Side chain choices for a minibinder against a DUF5667 domain

The surface that the binder covered on this DUF5667 domain-containing protein, from the Parcubacteria group, was mostly helical, with a patch of aliphatic and aromatic side chains bordered by polar and largely acidic ones. All structures and outcomes here were computed, and none was tested in the lab.

Target sequence: MGEEIPNEERMIEQSEVIELLRTRGIDDPEVKEFVLKWTTQQETLATEAGTARASITFNISRSELYLAVGDKDGALQALEDARVQAHQEGEIELYNQIMIKMDEVEEK

Starting binder, 75 residues: MRLSPRGRRKRERQERIEARLAEMSAASPELARLEREVARLRASLEAGEPRTRAERRKSETRIGALRMRIWLAWQ

The two are predicted to dock like this:
Amino acid sequence: MGEEIPNEERMIEQSEVIELLRTRGIDDPEVKEFVLKWTTQQETLATEAGTARASITFNISRSELYLAVGDKDGALQALEDARVQAHQEGEIELYNQIMIKMDEVEEK
Amino acid sequence: MRLSPRGRRKRERQERIEARLAEMSAASPELARLEREVARLRASLEAGEPRTRAERRKSETRIGALRMRIWLAWQ
Repeated sequence: MGEEIPNEERMIEQSEVIELLRTRGIDDPEVKEFVLKWTTQQETLATEAGTARASITFNISRSELYLAVGDKDGALQALEDARVQAHQEGEIELYNQIMIKMDEVEEK
Repeated sequence: MRLSPRGRRKRERQERIEARLAEMSAASPELARLEREVARLRASLEAGEPRTRAERRKSETRIGALRMRIWLAWQ
């Protein structure tokens, strides 16, 4: 037998969300709904994985959506959350990557 | 206590975010509700109420999702 029934639900790729944010903008109610659907999918995936990396990666991913609309303050807050998590979990390489990303965002 | 340049930027960013949230919360019962839920989860984490790392991670992920909903309402 093939795939489970849930595979009929299409998983939203982050690049699709970012493209919509950039081309249609965040004020569009359909874009907001699409972002909310993506968020729900990502929360479910991270929770089902249950790992530190999945939780930290979710915060990094949502920061990219904020950057797509120019919300630097929101992005840096999300990256700060990810960085604190990485430190608490002992994810040293991820911590360093987040620090570099935060510095890059600050410089723009 | 002195703040480094990075610490000063973080504080100023937090102040801007808090000012925006206070304005929106005053006008939006739904936003205020979302903020209370984030606060509840943060208090739970600080009190050590999750019994496992997995439960802690779930709460941290939930906070992130709630912050996305707050951000969408903000926009």

The binder laid its third helix across the target from Ile26 to Glu89, while its first helix reached the region around the target's Asp73. Each variant was built on, and compared with, the reference, meaning the leading design at that point.

E60L+T61I+M68F was predicted to stabilize the complex. All three sites lay on the binder's third helix. Leu60 rested against the target's Gln85, as glutamate had. Ile61 gave up threonine's hydrogen bond to the target's Ser55 but sat against Glu43, Ala46, Ser55 and Phe58. Met68 had lain among the target's Val35, Thr39, Arg62 and Tyr66, and Phe68 also reached Trp38 and Leu65. Fuller nonpolar packing probably helped, although the credit could not be divided among the substitutions. This variant became the reference.

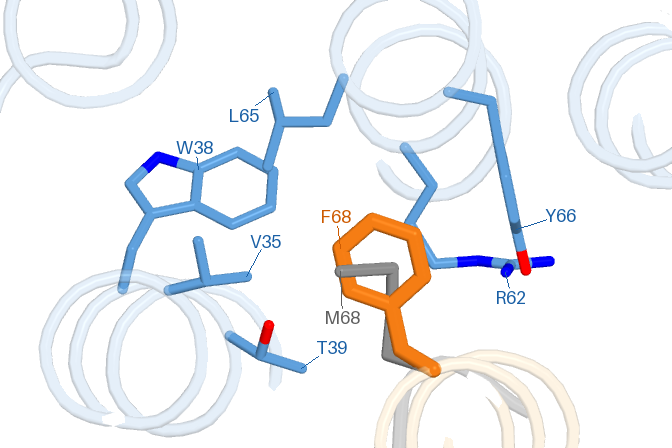
M68F with the target's Val35, Trp38, Thr39, Arg62, Leu65 and Tyr66, showing the old side chain in gray, the new one in orange and target residues in blue. Each close-up shows one of several predicted models, with close polar atoms joined by dashes; the discussion ignores those that don't recur across predictions.

K10R+R11L left predicted binding about the same, and the reference stayed. In the binder's first helix, Lys10 had formed a salt bridge with the target's Glu80 while lying near the like-charged Arg83. Arg10 only grazed Glu80, and position 11 had no lasting contact as either residue, which suggested that this stretch contributed little.

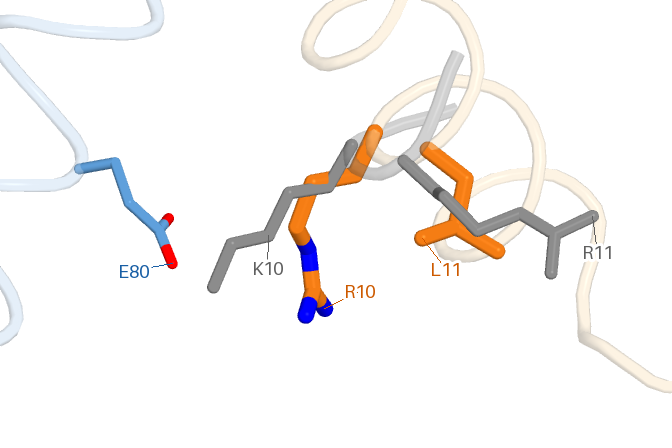
K10R and R11L with the target's Glu80.

R16N+I17F+A65V was expected to hurt and was not kept. In the first helix, the shorter, neutral Asn16 lost arginine's salt bridge to the target's Asp73. Phe17 retained isoleucine's contacts with the target's Asp73 and Gln77 and added Tyr66 and Gly74. On the third helix, Val65 extended alanine's contact with the target's Glu43 to Thr39 and Phe58. The extra contacts evidently did not compensate for what was lost, which included the salt bridge from binder Arg53 to target Glu89.

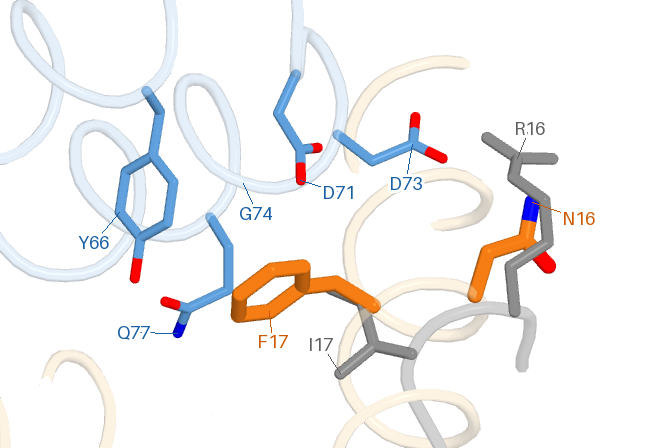
I17F and R16N with the target's Tyr66, Asp71, Asp73, Gly74 and Gln77.

R9N+I17M+A65V made no appreciable difference to the prediction and was set aside. Asn9, in the first helix, replaced a salt bridge to the target's Glu106 with a hydrogen bond. Met17 preserved the packing against the target's Asp73 and Gln77, and Val65 made the same contacts as in the previous variant. Since valine was tolerated here, that earlier setback more likely came from position 16 or 17.

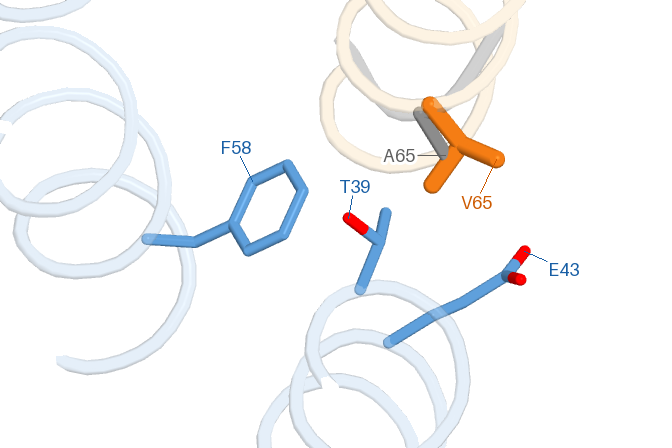
A65V with the target's Thr39, Glu43 and Phe58.

R13H+R62N was predicted to diminish binding sharply. Binder Arg13, in the first helix, had lain against the target's Asp73 and Leu76 and paired with Glu106, whereas histidine held on to none of them. On the third helix, Asn62 lost arginine's salt bridge to the target's Glu43. Binder Ile17 came away from the target too. Removing a long, positive side chain from each helix plausibly loosened both on this acidic surface.

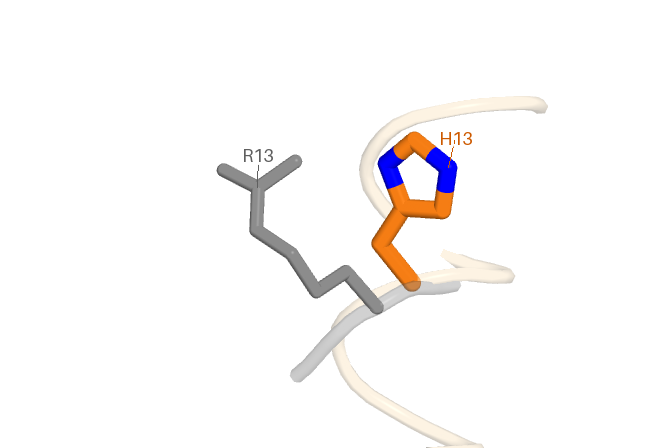
R13H, with the old binder superimposed on the new pose and no target residue near enough to draw.

I17K+G64D was less likely to bind, by the model. Lys17 lost isoleucine's packing against the target's Asp73 and Gln77, and neighboring binder Arg16 lost its salt bridge. On the third helix, Gly64 had made a backbone hydrogen bond to the target's Arg62. Asp64 instead touched the target's Phe58 and hydrogen bonded to Asn59, but placed a negative charge near Asp81. Either that repulsion or the loosened first helix could have been responsible.

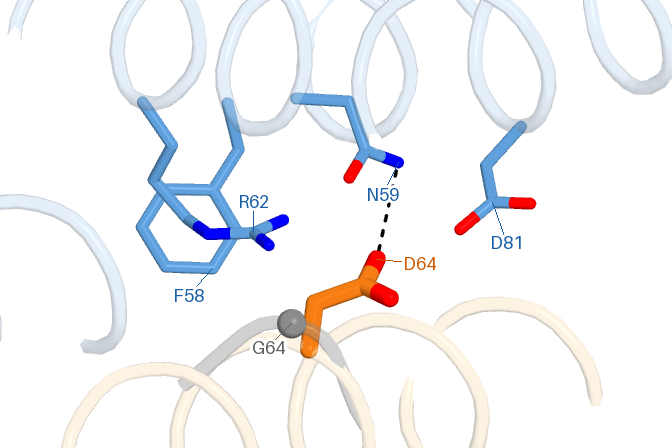
G64D with the target's Phe58, Asn59, Arg62 and Asp81.

L45P+F68M was predicted to destabilize the complex. Binder position 45, in a loop, stayed clear of the target with either side chain. Methionine at 68 kept the target's Thr39, Arg62 and Tyr66 but lost the ring's contacts with Val35, Trp38 and Leu65. This supported a role for phenylalanine in filling that pocket, though proline might also have hurt by constraining the loop.

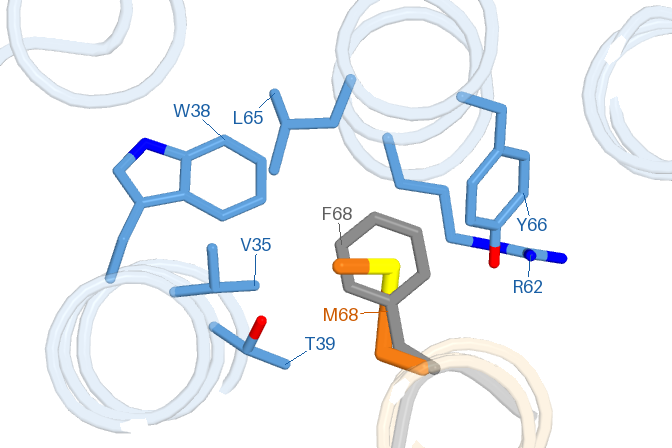
F68M with the target's Val35, Trp38, Thr39, Arg62, Leu65 and Tyr66.

R6E+R13Q+R69V was expected to weaken binding. Binder Arg6, early in the first helix, had only brushed the target's Met99, and Val69 on the third helix retained a trace of arginine's contact with the target's Leu36. The clearest change was at Gln13, which lost all of arginine's contacts, while the salt bridges from binder Arg9 and Lys10 also disappeared. The overall loss of positive charge may have added to the cost.

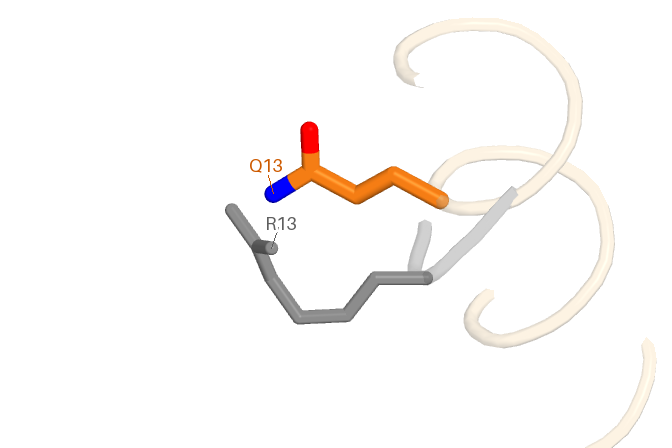
R13Q, with the old binder overlaid on the new pose and no target residue close enough to show.

A65K+L72E was much less likely to bind, by the model. Lys65 gained a salt bridge to the target's Glu43, but binder Arg62 lost its own, so the acid merely changed partners. Leu72, near the end of the third helix, had nestled against the target's Ile26, Lys32, Val35 and Leu36. Glutamate kept only Lys32. Putting a charge against that hydrophobic patch was a likely cause of the large drop.

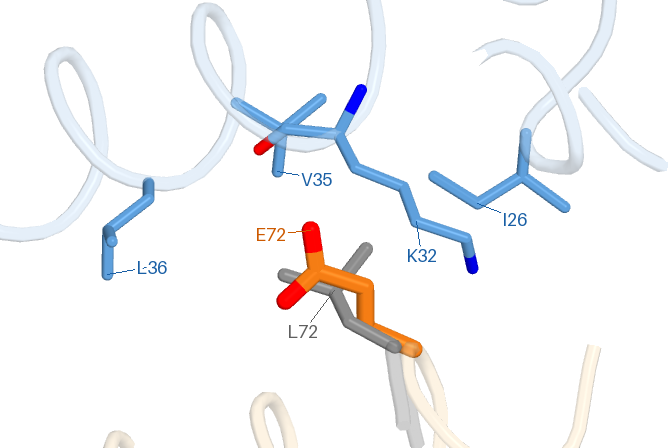
L72E with the target's Ile26, Lys32, Val35 and Leu36.

R13L+I17H was predicted to diminish binding. Leu13 only skimmed the target's Asp73, Leu76 and Gln77 and could form no salt bridge, while His17 lost isoleucine's hold on Asp73 and Gln77. A nonpolar side chain did not seem to stand in for arginine at 13, although the change at 17 could also have explained the result.

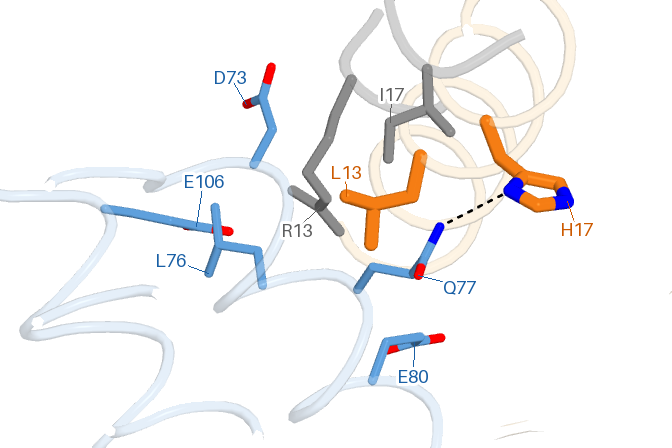
R13L and I17H with the target's Asp73, Leu76, Gln77, Glu80 and Glu106.

R9S+R69Q was expected neither to help nor to hurt, so the reference remained. Ser9 gave up the salt bridge to the target's Glu106, and Gln69 made only glancing contact with the target's Leu36. Both arginines therefore looked dispensable in this setting, which pointed the earlier R6E+R13Q+R69V result more toward its first-helix substitutions.

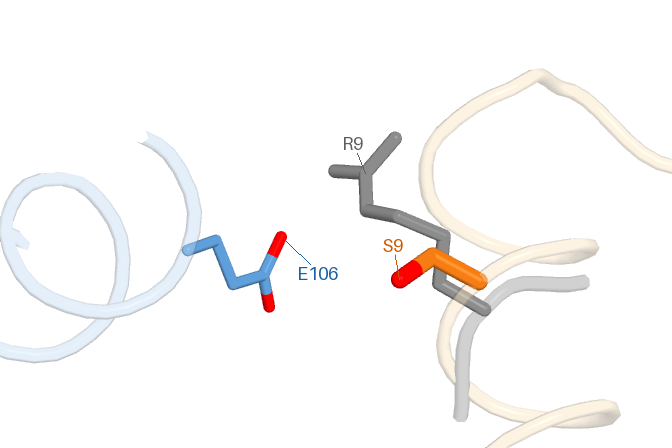
R9S with the target's Glu106.

R9H+L72I left the predicted stability of the complex essentially unchanged and was not adopted. His9 hydrogen bonded to the target's Glu106 in place of the salt bridge. Ile72 lost the target's Ile26 and the backbone hydrogen bond to Lys32, yet still lay against Lys32, Val35 and Leu36. Alongside the glutamate result, this suggested that hydrophobic character mattered more than exact shape at 72.

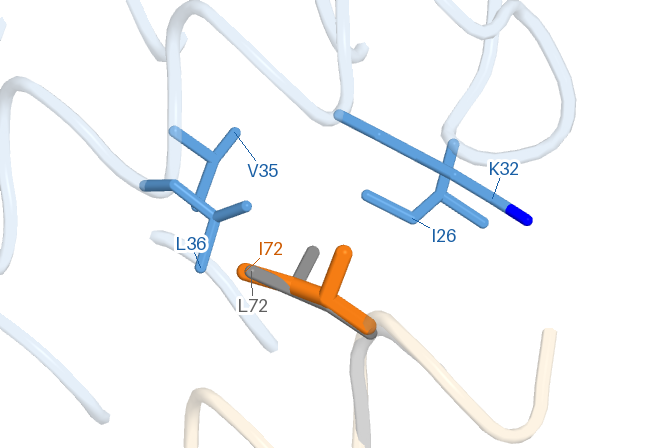
L72I with the target's Ile26, Lys32, Val35 and Leu36.

R13S+R67H was expected to hurt. Ser13 no longer reached the target, and binder Arg9 and Lys10 again lost their salt bridges. On the third helix, Arg67 had lain along the target's Gln77 and paired with Asp81, whereas histidine made only faint contacts. Binder Arg42, on the second helix, took over Asp81, apparently without making up for the two missing arginines.

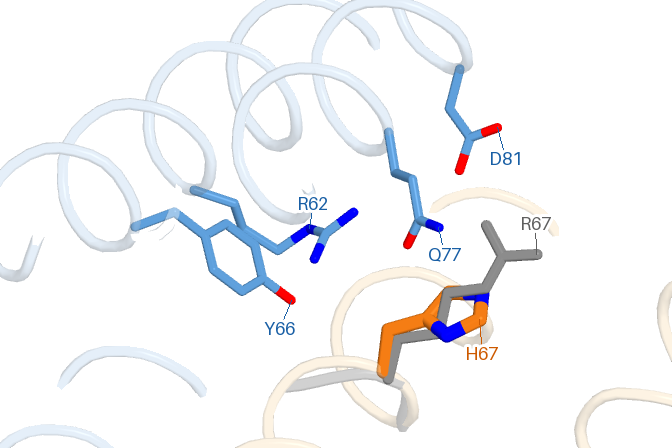
R67H with the target's Arg62, Tyr66, Gln77 and Asp81.

A43G+R56I was predicted to boost binding and became the reference. Neither binder position, 43 on the second helix or 56 on the third, engaged the target before or after, so direct contacts did not explain the gain. Elsewhere, binder Leu21 met target Gln77, binder Arg42 hydrogen bonded to target Gln88, and binder Arg57 reached target Ser55. The helices may have settled slightly differently. The salt bridges from binder Arg9 and Lys10 were lost, another sign that they were optional.

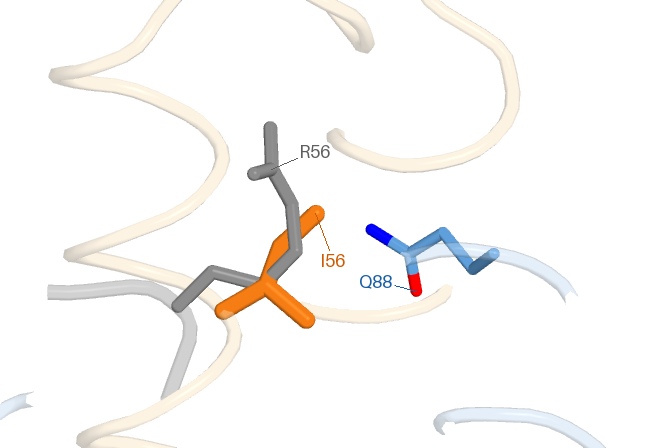
R56I with the target's Gln88.

I61V+W71I+Q75D was predicted to destabilize the complex severely. Val61 kept the same partners as isoleucine. Trp71, late in the third helix, had spanned the target's Ile26, Tyr66 and Val69 and hydrogen bonded to Asp71, but isoleucine retained only Tyr66. At the binder's tip, Asp75 lost glutamine's contacts with the target's Ile26 and Lys32 and sat near the like-charged Asp27. The missing indole ring and the repulsion were the likelier culprits.

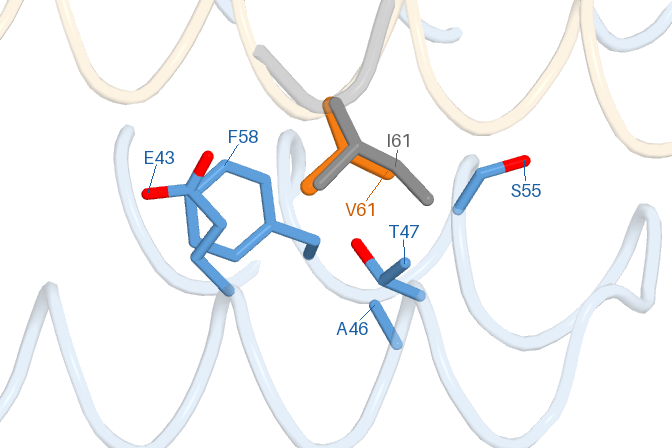
I61V with the target's Glu43, Ala46, Thr47, Ser55 and Phe58.

R42S+I56Q+F68I was far less likely to bind, by the model. Ser42 lost the hydrogen bond to the target's Gln88, and Gln56 remained off the interface. Ile68 touched only the target's Thr39 and Arg62, leaving Val35, Trp38, Leu65 and Tyr66 behind. Salt bridges returned at binder Arg6, Arg9 and Lys10 without rescuing the design. An underfilled pocket fitted both this result and the methionine one, though the other substitutions could have contributed.

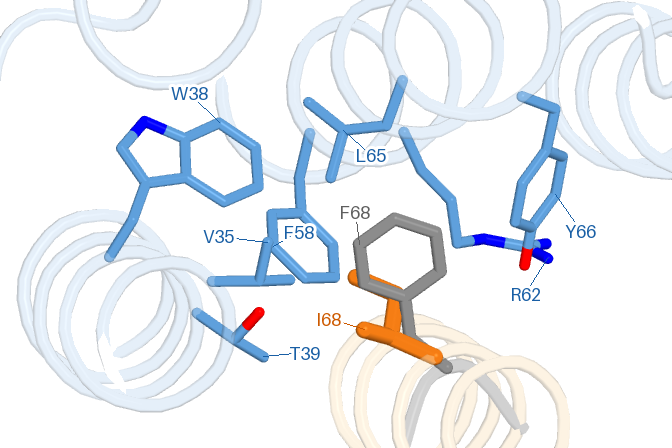
F68I with the target's Val35, Trp38, Thr39, Phe58, Arg62, Leu65 and Tyr66.

The best design overall carried A43G+R56I+E60L+T61I+M68F. It was predicted to be far more likely to bind than the start, and its interface was modelled with confidence.

Final binder: MRLSPRGRRKRERQERIEARLAEMSAASPELARLEREVARLRGSLEAGEPRTRAEIRKSLIRIGALRFRIWLAWQ

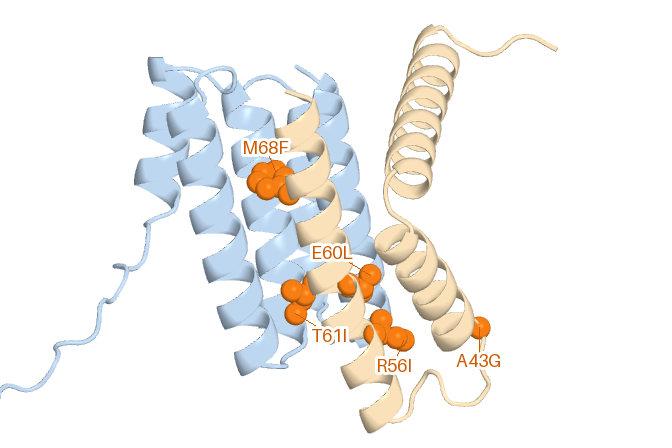
The whole final complex, with the target in pale blue, the binder in pale orange and side chains that differ from the start as orange spheres.

Although no substitution was tried alone, the predictions favored a nonpolar core on the binder's third helix. It had phenylalanine at 68 in the pocket lined by the target's Val35, Trp38, Leu65 and Tyr66, tryptophan at 71, and leucine or isoleucine at 72 against the target's Val35 and Leu36. Leu60 and Ile61 extended that face, and an aliphatic residue such as isoleucine or methionine suited 17.

Around the core, they favored binder arginines facing target acids: 13 and 16 at Asp73, 62 at Glu43 and 67 at Asp81. The binder's Arg53 and Arg57, never substituted, paired with the target's Glu89. Binder positions 9 to 11 and 69 were more forgiving, and Gly43 with Ile56 was favored for unclear reasons. The changes to avoid, by these predictions, were replacing Arg13, removing the rings at 68 or 71, putting lysine or histidine at 17, and adding acids at 64, 72 or 75, where they met like charges or hydrophobic surface.